Target, a bacterial ABM domain-containing protein (possibly one domain of a longer chain): MSKKLSIIRFKPKPEHYDDFLQDVIENGKEREPGTHFVMKKDDEVIAIVIRDSEGFEQSAQDGVVNWLDERRPMLQEFDPVNRHTIPMTGDLIE
Starting binder, a nanobody: EVQLVESGGGLVQAGGSLRLSCVASGITPGNGFQAWYRQPPGNERDWVATIIDDDTAYADSVKGRFTVSRDNAKNTLYLQMNSLEPEDTATYYCWDLQYLIWGQGTLVTVSS

Structure prediction before any mutation:
Amino acid sequence: MSKKLSIIRFKPKPEHYDDFLQDVIENGKEREPGTHFVMKKDDEVIAIVIRDSEGFEQSAQDGVVNWLDERRPMLQEFDPVNRHTIPMTGDLIE
Amino acid sequence: EVQLVESGGGLVQAGGSLRLSCVASGITPGNGFQAWYRQPPGNERDWVATIIDDDTAYADSVKGRFTVSRDNAKNTLYLQMNSLEPEDTATYYCWDLQYLIWGQGTLVTVSS
């Protein structure tokens, strides 16, 4: 079973940083241990997610799009070519 | 200005096929997280399909009938819809994680 690694960078507005960070942390608590990590760096919050191909279907059905859509007002844009997030996904090589 | 524009909707008889397109304009081409949703008349928006990198997932109601794909050279997301049923009638929207935006939607009507 292959695994994927996703890194999603967020740049919350300063007045929403702590709340957004907490929201990302809480979102991750429902996942399997060792598969969801949150990194804070400067003005960014970075979510790191490891999933199996089978876990992909469930994650897509969890309403993550609505979860993010509701929180869009808390976020800044990185720059004109980077919108509200900078995502990267690839194969996890173990 | 960055926007997603869906096209390819229309009227089709049950059993037919349609291919929807979602063109992202004014943006950096991406291999990110993109999805199709649909909103049936008088109902809430429902998840249809997601593509992350090269992995795809589908709602149970469309598995085996719909295929999501992406052409990065054209910055276009596709939804191939086969064996259409009246219950597939909806406005179809695309969504992009990088920009956290929705398209304006394209109407698909499947008649008996």
């Amino acid at each position: 079973m292959s695994k994927k690694l996703s890194i999603i960078r967020f740049k919350p507005k300063p007045e929403h940083y702590d709340d957004f960070l907490q929201d990302v942390i809480e979102n991750g608590k429902e996942r399997e241990p060792g598969t969801h990590f949150v990194m804070k760096k400067d003005d960014e919050v970075i979510a790191i997610v490891i999933r199996d191909s089978e876990g992909f279907e469930q994650s897509a059905q969890d309403g993550v799009v609505n979860w993010l859509d509701e929180r869009r007002p808390m976020l800044q844009e990185f720059d004109p070519v980077n919108r509200h997030t900078i995502p990267m996904t690839g194969d996890l090589i173990e | 200005e960055v926007q997603l524009v869906e096209s390819g909707g229309g009227l089709v008889q049950a059993g037919g096929s349609l291919r929807l397109s979602c063109v992202a304009s004014g943006i950096t081409p991406g291999n990110g997280f993109q999805a199709w949703y649909r909103q049936p008349p008088g109902n809430e928006r429902d998840w249809v399909a997601t593509i992350i990198d090269d992995d795809t997932a589908y709602a149970d109601s469309v598995k085996g009938r719909f295929t999501v794909s992406r052409d990065n050279a054209k910055n276009t997301l596709y939804l191939q819809m086969n064996s259409l049923e009246p219950e597939d009638t909806a406005t179809y929207y695309c969504w992009d994680l990088q920009y956290l935006i929705w398209g304006q939607g394209t109407l698909v009507t499947v008649s008996s």

Residues are numbered sequentially along each chain, so the nanobody numbers follow no antibody scheme. Structures and binding outcomes alike come from a prediction model; none of it was measured in an assay.

The site on the target combines a helical face (F56, A60, V65, L68, D69, R72), strand residues (K4, S6, I8, R51, P87, T89) and a loop running from V81 to T85. In the starting pose, the binder's CDR2 lay over F56, with D53 paired to K4 and D55 to R51. Its CDR3 ran along the loop: L97 and Q98 made backbone hydrogen bonds there, Y99 lay against R83, and L100 reached L68 and R72. W95 sat on V65 and L68, and the framework residue W102 bonded to D69.

### Mutant 1: L97M, Y99L, L100M

With L97M, Y99L and L100M, all in CDR3, this mutant was computed to be favorable and became the running best. L97 had touched P87; M97 turned to I8 and L68 and kept its backbone bond to T85. M100 held the contacts of L100 and added L75. L99 gave up the tyrosine's contact with R83, but its backbone bonded to H84. Methionine's longer, flexible, apolar side chain probably suits this greasy patch, though the three changes were not separated.

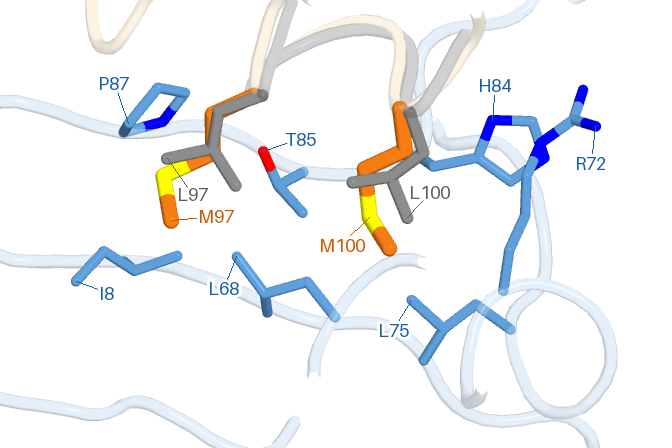
L97M and L100M near target residues I8, L68, L75 and P87, with the old side chains gray, the new ones orange and the target blue. Here and below, any dashes link polar atoms that lie close in one sampled model; some don't hold up in repeat predictions, and the text doesn't count them.

### Mutant 2: D53R, A57Y, L99I

The changes were D53R and A57Y in CDR2 and L99I in CDR3, and together they made a far poorer predicted binder; the running best stayed. D53 had paired with the target's K4, A57 had rested on F56 and E57, and the backbone of L99 had bonded to H84. The model gave no dependable placement for the mutant, so there are no new contacts to compare. One likely problem is that arginine puts a positive charge where an aspartate had faced a lysine.

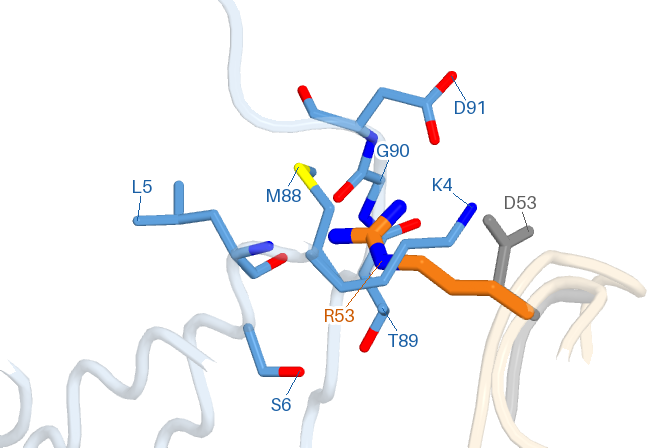
D53R, laid onto the earlier design's pose, near target residues K4, T89 and D91.

### Mutant 3: I52F, L99Y

This mutant joined I52F in CDR2 to L99Y in CDR3, which restored the starting tyrosine. Predicted affinity increased, and both changes were carried forward. I52 had touched R51, F56 and T89; F52 kept F56 and T89 and gained P87. Y99 reached V81, N82 and R83, where L99 had offered only a backbone bond. The larger aromatic side chains probably cover more of the target, but the pair cannot be split.

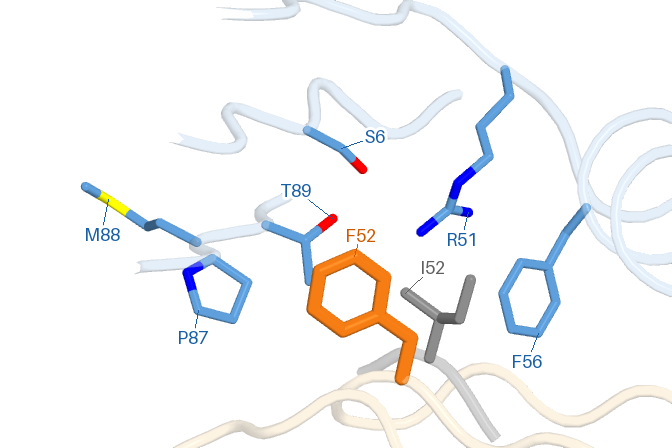
I52F near target residues R51, F56, P87 and T89.

### Mutant 4: Q98W, Y99E

Two neighbors in CDR3 changed, Q98W and Y99E, and the result was computed to be strongly unfavorable, so neither was kept. Q98 had bonded to R83 through its side chain and to H84 and T85 through its backbone. W98 lay against R83, I86 and P87 but lost the bond to T85. E99 formed a salt bridge with R83, yet let go of V81 and N82. The lost loop contacts may matter, but the size of the drop is not explained by them alone.

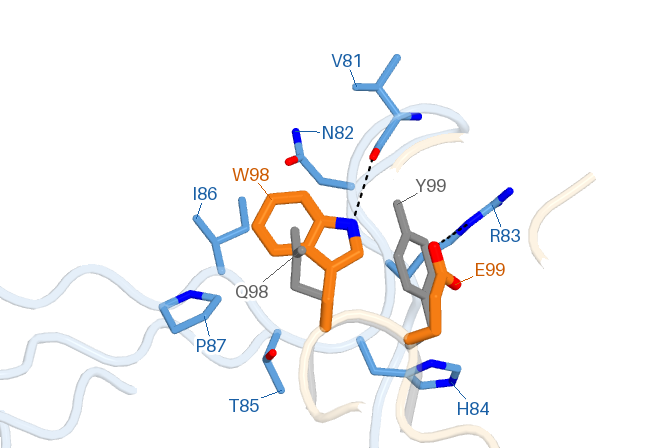
Q98W and Y99E near target residues V81, N82, R83, H84 and P87.

### Mutant 5: F33G, F52V, Y99R

F33G in CDR1, F52V in CDR2 and Y99R in CDR3 gave a poorer predicted binder, and the running best was unchanged. F33 had covered F56 and V65; G33 had no lasting contact. V52 still met F56 but no longer P87 or T89. R99 stayed against R83 and bonded to the backbone of V81. The shared loss of apolar and aromatic bulk is a plausible cause.

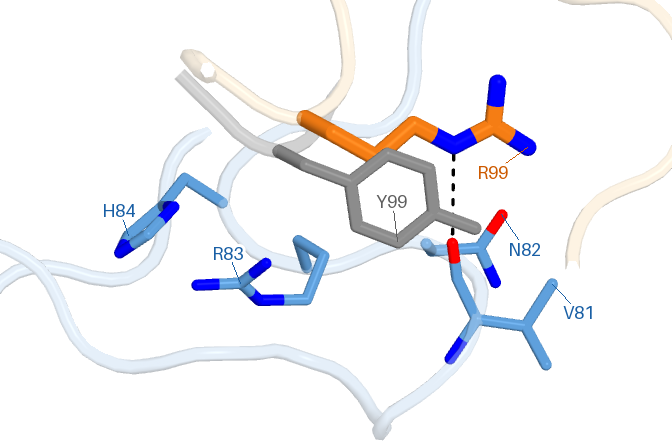
Y99R near target residues V81, N82, R83 and H84.

### Mutant 6: F33L, Q98H

Here F33L in CDR1 was paired with Q98H in CDR3. The mutant was a better predicted binder and became the running best. L33 left F56 and made only light contact with V64 and V65. H98 gave up R83, but its side chain now bonded to the backbones of N82 and T85, while its own backbone still bonded to H84 and it stayed against P87. Those added polar contacts may account for the gain, although F33L was never tested without them.

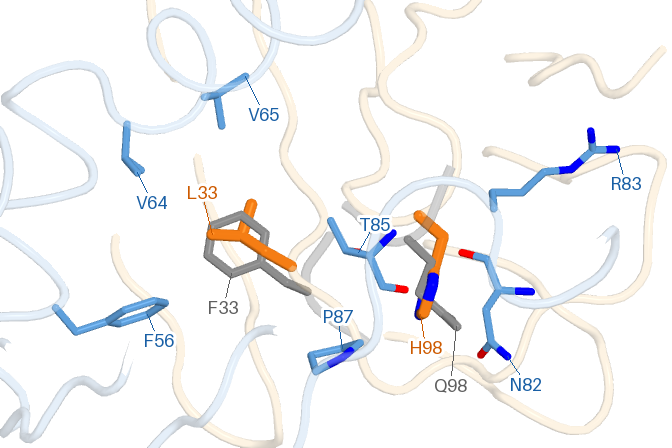
F33L and Q98H near target residues F56, V64, V65, N82, T85 and P87.

### Mutant 7: L33H, D55K, M97Y

One change fell in each CDR: L33H, D55K and M97Y. The combination was expected to hurt binding badly and was dropped. D55 had held salt bridges to K4 and R51, and M97 had sat among L68, T85 and P87. No reliable pose came back for the mutant. A lysine at 55 would face two positive target residues, which likely repels.

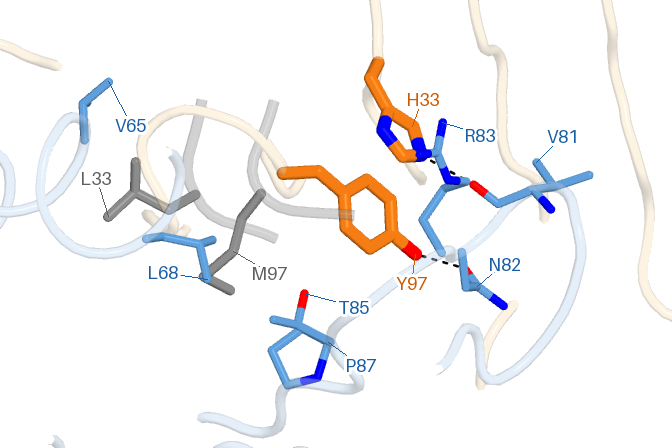
L33H and M97Y near target residues V65, L68, T85 and P87.

### Mutant 8: F52L, W95T

F52L in CDR2 and W95T in CDR3 lowered predicted affinity, and the running best stood. F52 had by then spread over S6, I8, F56 and P87; L52 kept only F56. W95 had covered V65 and L68 and bonded to D69, whereas T95 made just a slight contact with V65. Both new side chains are smaller, which probably left apolar surface uncovered.

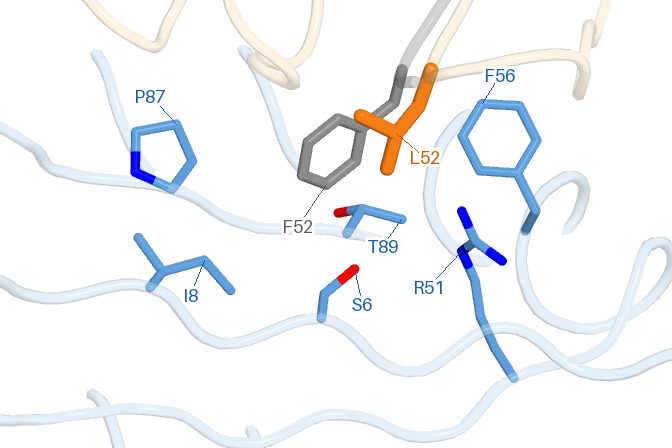
F52L near target residues S6, I8, F56 and P87.

### Mutant 9: T50I, H98G

The pair T50I, in CDR2, and H98G, in CDR3, was computed to be strongly unfavorable and went no further. I50 kept F56 and added A60. G98 kept backbone bonds to H84 and T85 but lost the side-chain bonds to the N82 and T85 backbones, along with P87. Glycine has no side chain to replace them, a likely reason for at least part of the loss.

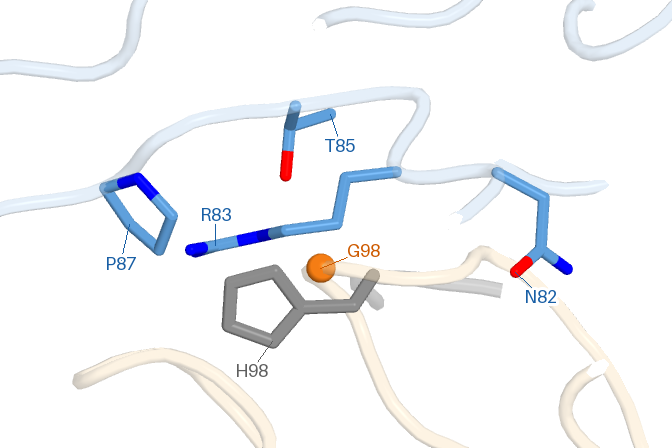
H98G near target residues N82, R83, T85 and P87.

### Mutant 10: H98K, M100Q

With H98K and M100Q, both in CDR3, predicted affinity decreased sharply, and the running best was retained. M100 had rested on L68, R72, L75 and H84, while H98 held the loop backbone. The modelled pose was too uncertain to read. Polar glutamine is probably a poor match for L68 and L75.

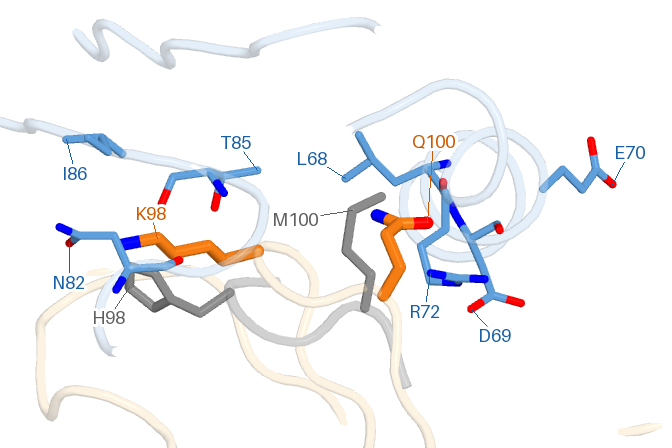
H98K and M100Q, laid onto the earlier design's pose, near target residues L68, R72, N82 and T85.

### Mutant 11: P29G, D55G

P29G in CDR1 and D55G in CDR2 made a far poorer predicted binder, so the running best did not change. P29 had touched V81, and G29 had no lasting contact. D55 had paired with K4 and R51; G55 only brushed F56. Losing the negative charge opposite two positive residues is the likeliest cost, though P29G may have contributed.

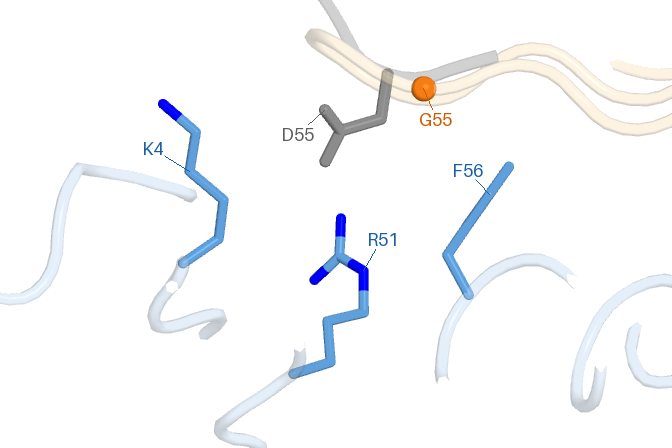
D55G near target residues K4, R51 and F56.

### Mutant 12: M97L, H98K

This mutant combined M97L and H98K in CDR3 and was expected to hurt binding severely; it was set aside. M97 had contacted L68, T85 and P87, and H98 had bonded along the loop. Again the model settled on no trustworthy pose. A lysine at 98 would bring positive charge close to R83, a possible reason.

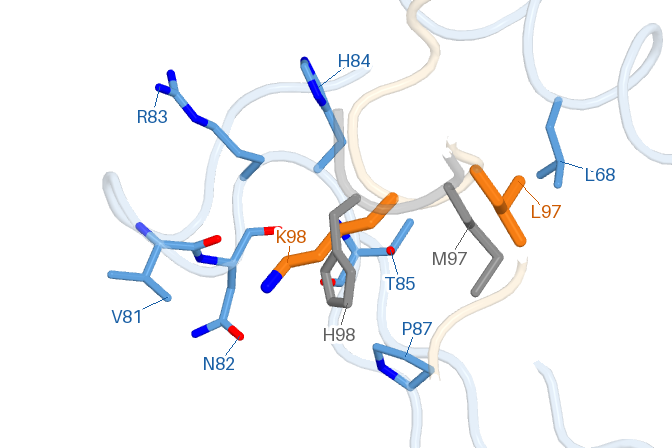
M97L and H98K, laid onto the earlier design's pose, near target residues L68, N82, R83, T85 and P87.

### Mutant 13: T56H, H98N

T56H in CDR2 and H98N in CDR3 were computed to be unfavorable, and the running best held. H56 grazed F56 much as T56 had. N98 kept P87 and the backbone bonds to the loop, but its side chain bonded to R83 rather than to the N82 and T85 backbones. That exchange may explain the loss.

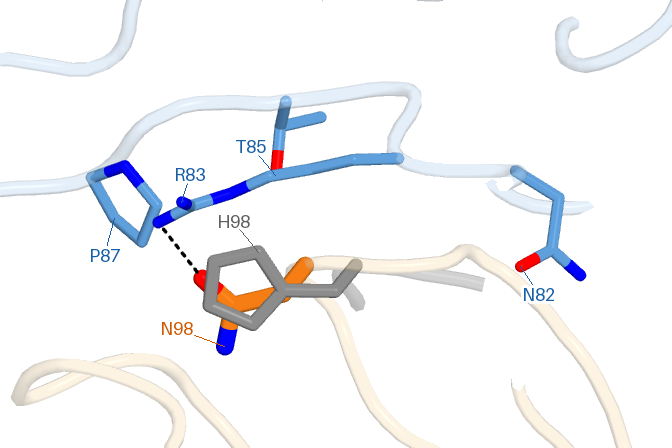
H98N near target residues N82, R83, T85 and P87.

### Mutant 14: Y58S, H98W

Y58S in CDR2 came with H98W in CDR3, and predicted affinity decreased greatly; neither change was kept. Position 58 made only a glancing contact with E57 before and after. W98 lay on R83 and kept backbone bonds to H84 and T85, but lost P87 and the side-chain bonds to the loop. Tryptophan is probably too bulky to take histidine's place here.

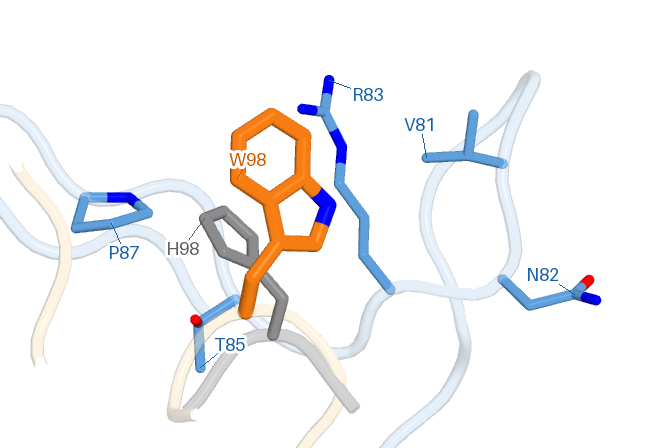
H98W near target residues V81, N82, R83, T85 and P87.

### Mutant 15: N31V, D54E

N31V in CDR1 and D54E in CDR2 gave a far poorer predicted binder, leaving the running best in place. The side chain of N31 had bonded to the backbone of P87; V31, which cannot form that bond, only skimmed P87. E54 kept the salt bridge to K4. The lost bond is the clearer suspect, but a cost from the longer glutamate cannot be excluded.

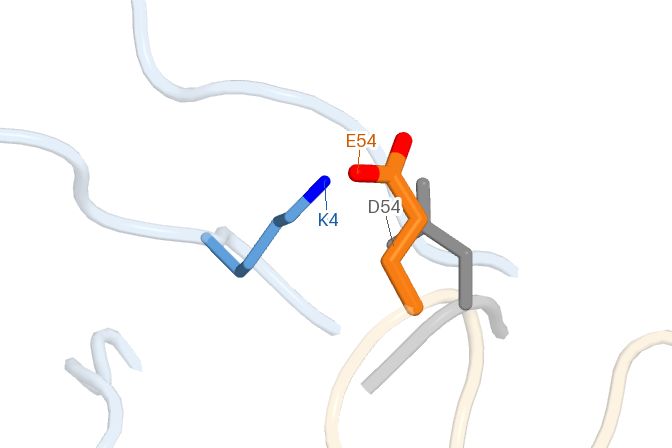
D54E near target residue K4.

### Mutant 16: F52K, Y58F

F52K and Y58F, both in CDR2, were computed to be strongly unfavorable, and the running best remained as it was. F52 had covered S6, I8, F56 and P87, while Y58 had only grazed E57. The mutant had no pose firm enough to interpret. A charged lysine is likely a poor replacement for an aromatic ring over I8 and F56.

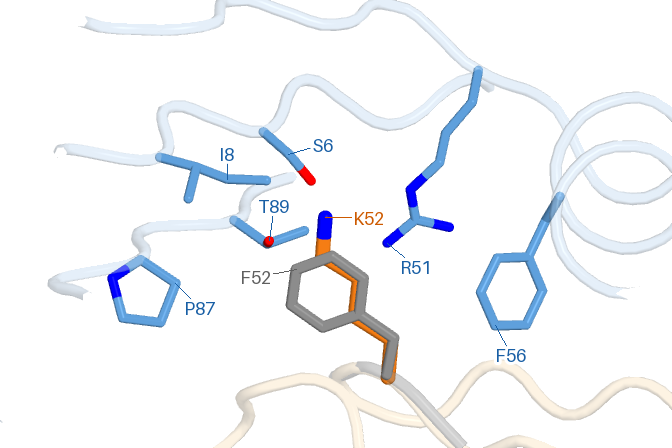
F52K, laid onto the earlier design's pose, near target residues S6, I8, F56 and P87.

### The best design and what the target wants

The overall best was the design from mutant 6, which carries F33L, I52F, L97M, Q98H and L100M relative to the start. It is a far better predicted binder than the starting nanobody; whether it binds in reality is unknown.

Best predicted design: EVQLVESGGGLVQAGGSLRLSCVASGITPGNGLQAWYRQPPGNERDWVATIFDDDTAYADSVKGRFTVSRDNAKNTLYLQMNSLEPEDTATYYCWDMHYMIWGQGTLVTVSS

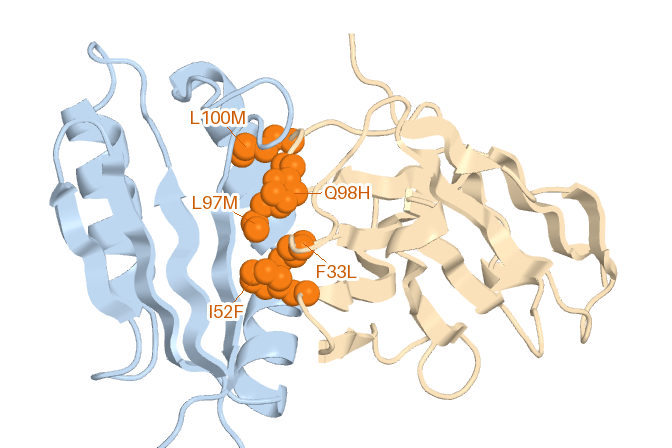
The whole final complex, with the target pale blue, the binder pale orange and the side chains that differ from the start shown as orange spheres.

Every mutant combined changes, so these lessons describe what the predictions favor, not proven effects of single residues. Over I8, F56 and P87, they favor a large aromatic side chain at binder position 52: phenylalanine arrived with a gain, and valine, leucine and lysine each came with a loss. Beside K4 and R51, they favor keeping the aspartates at 53, 54 and 55. Removing or reversing that charge at 55, or reversing it at 53, accompanied large losses, and even glutamate at 54 appeared in a poor pair.

Near L68, the predictions favor methionine at 97 and 100 and tryptophan at 95; polar glutamine at 100 and small threonine at 95 are best avoided. Along the N82 to T85 loop, histidine at 98 is the best choice seen, since glycine, asparagine, lysine and tryptophan all fell short in combination. Tyrosine at 99 is a sound choice against R83, with leucine once tolerated and arginine and glutamate found only in losing mutants. Asparagine at 31 is worth keeping for its bond to P87. Position 33 is less clear: leucine came with a gain while touching little, so its own contribution remains open.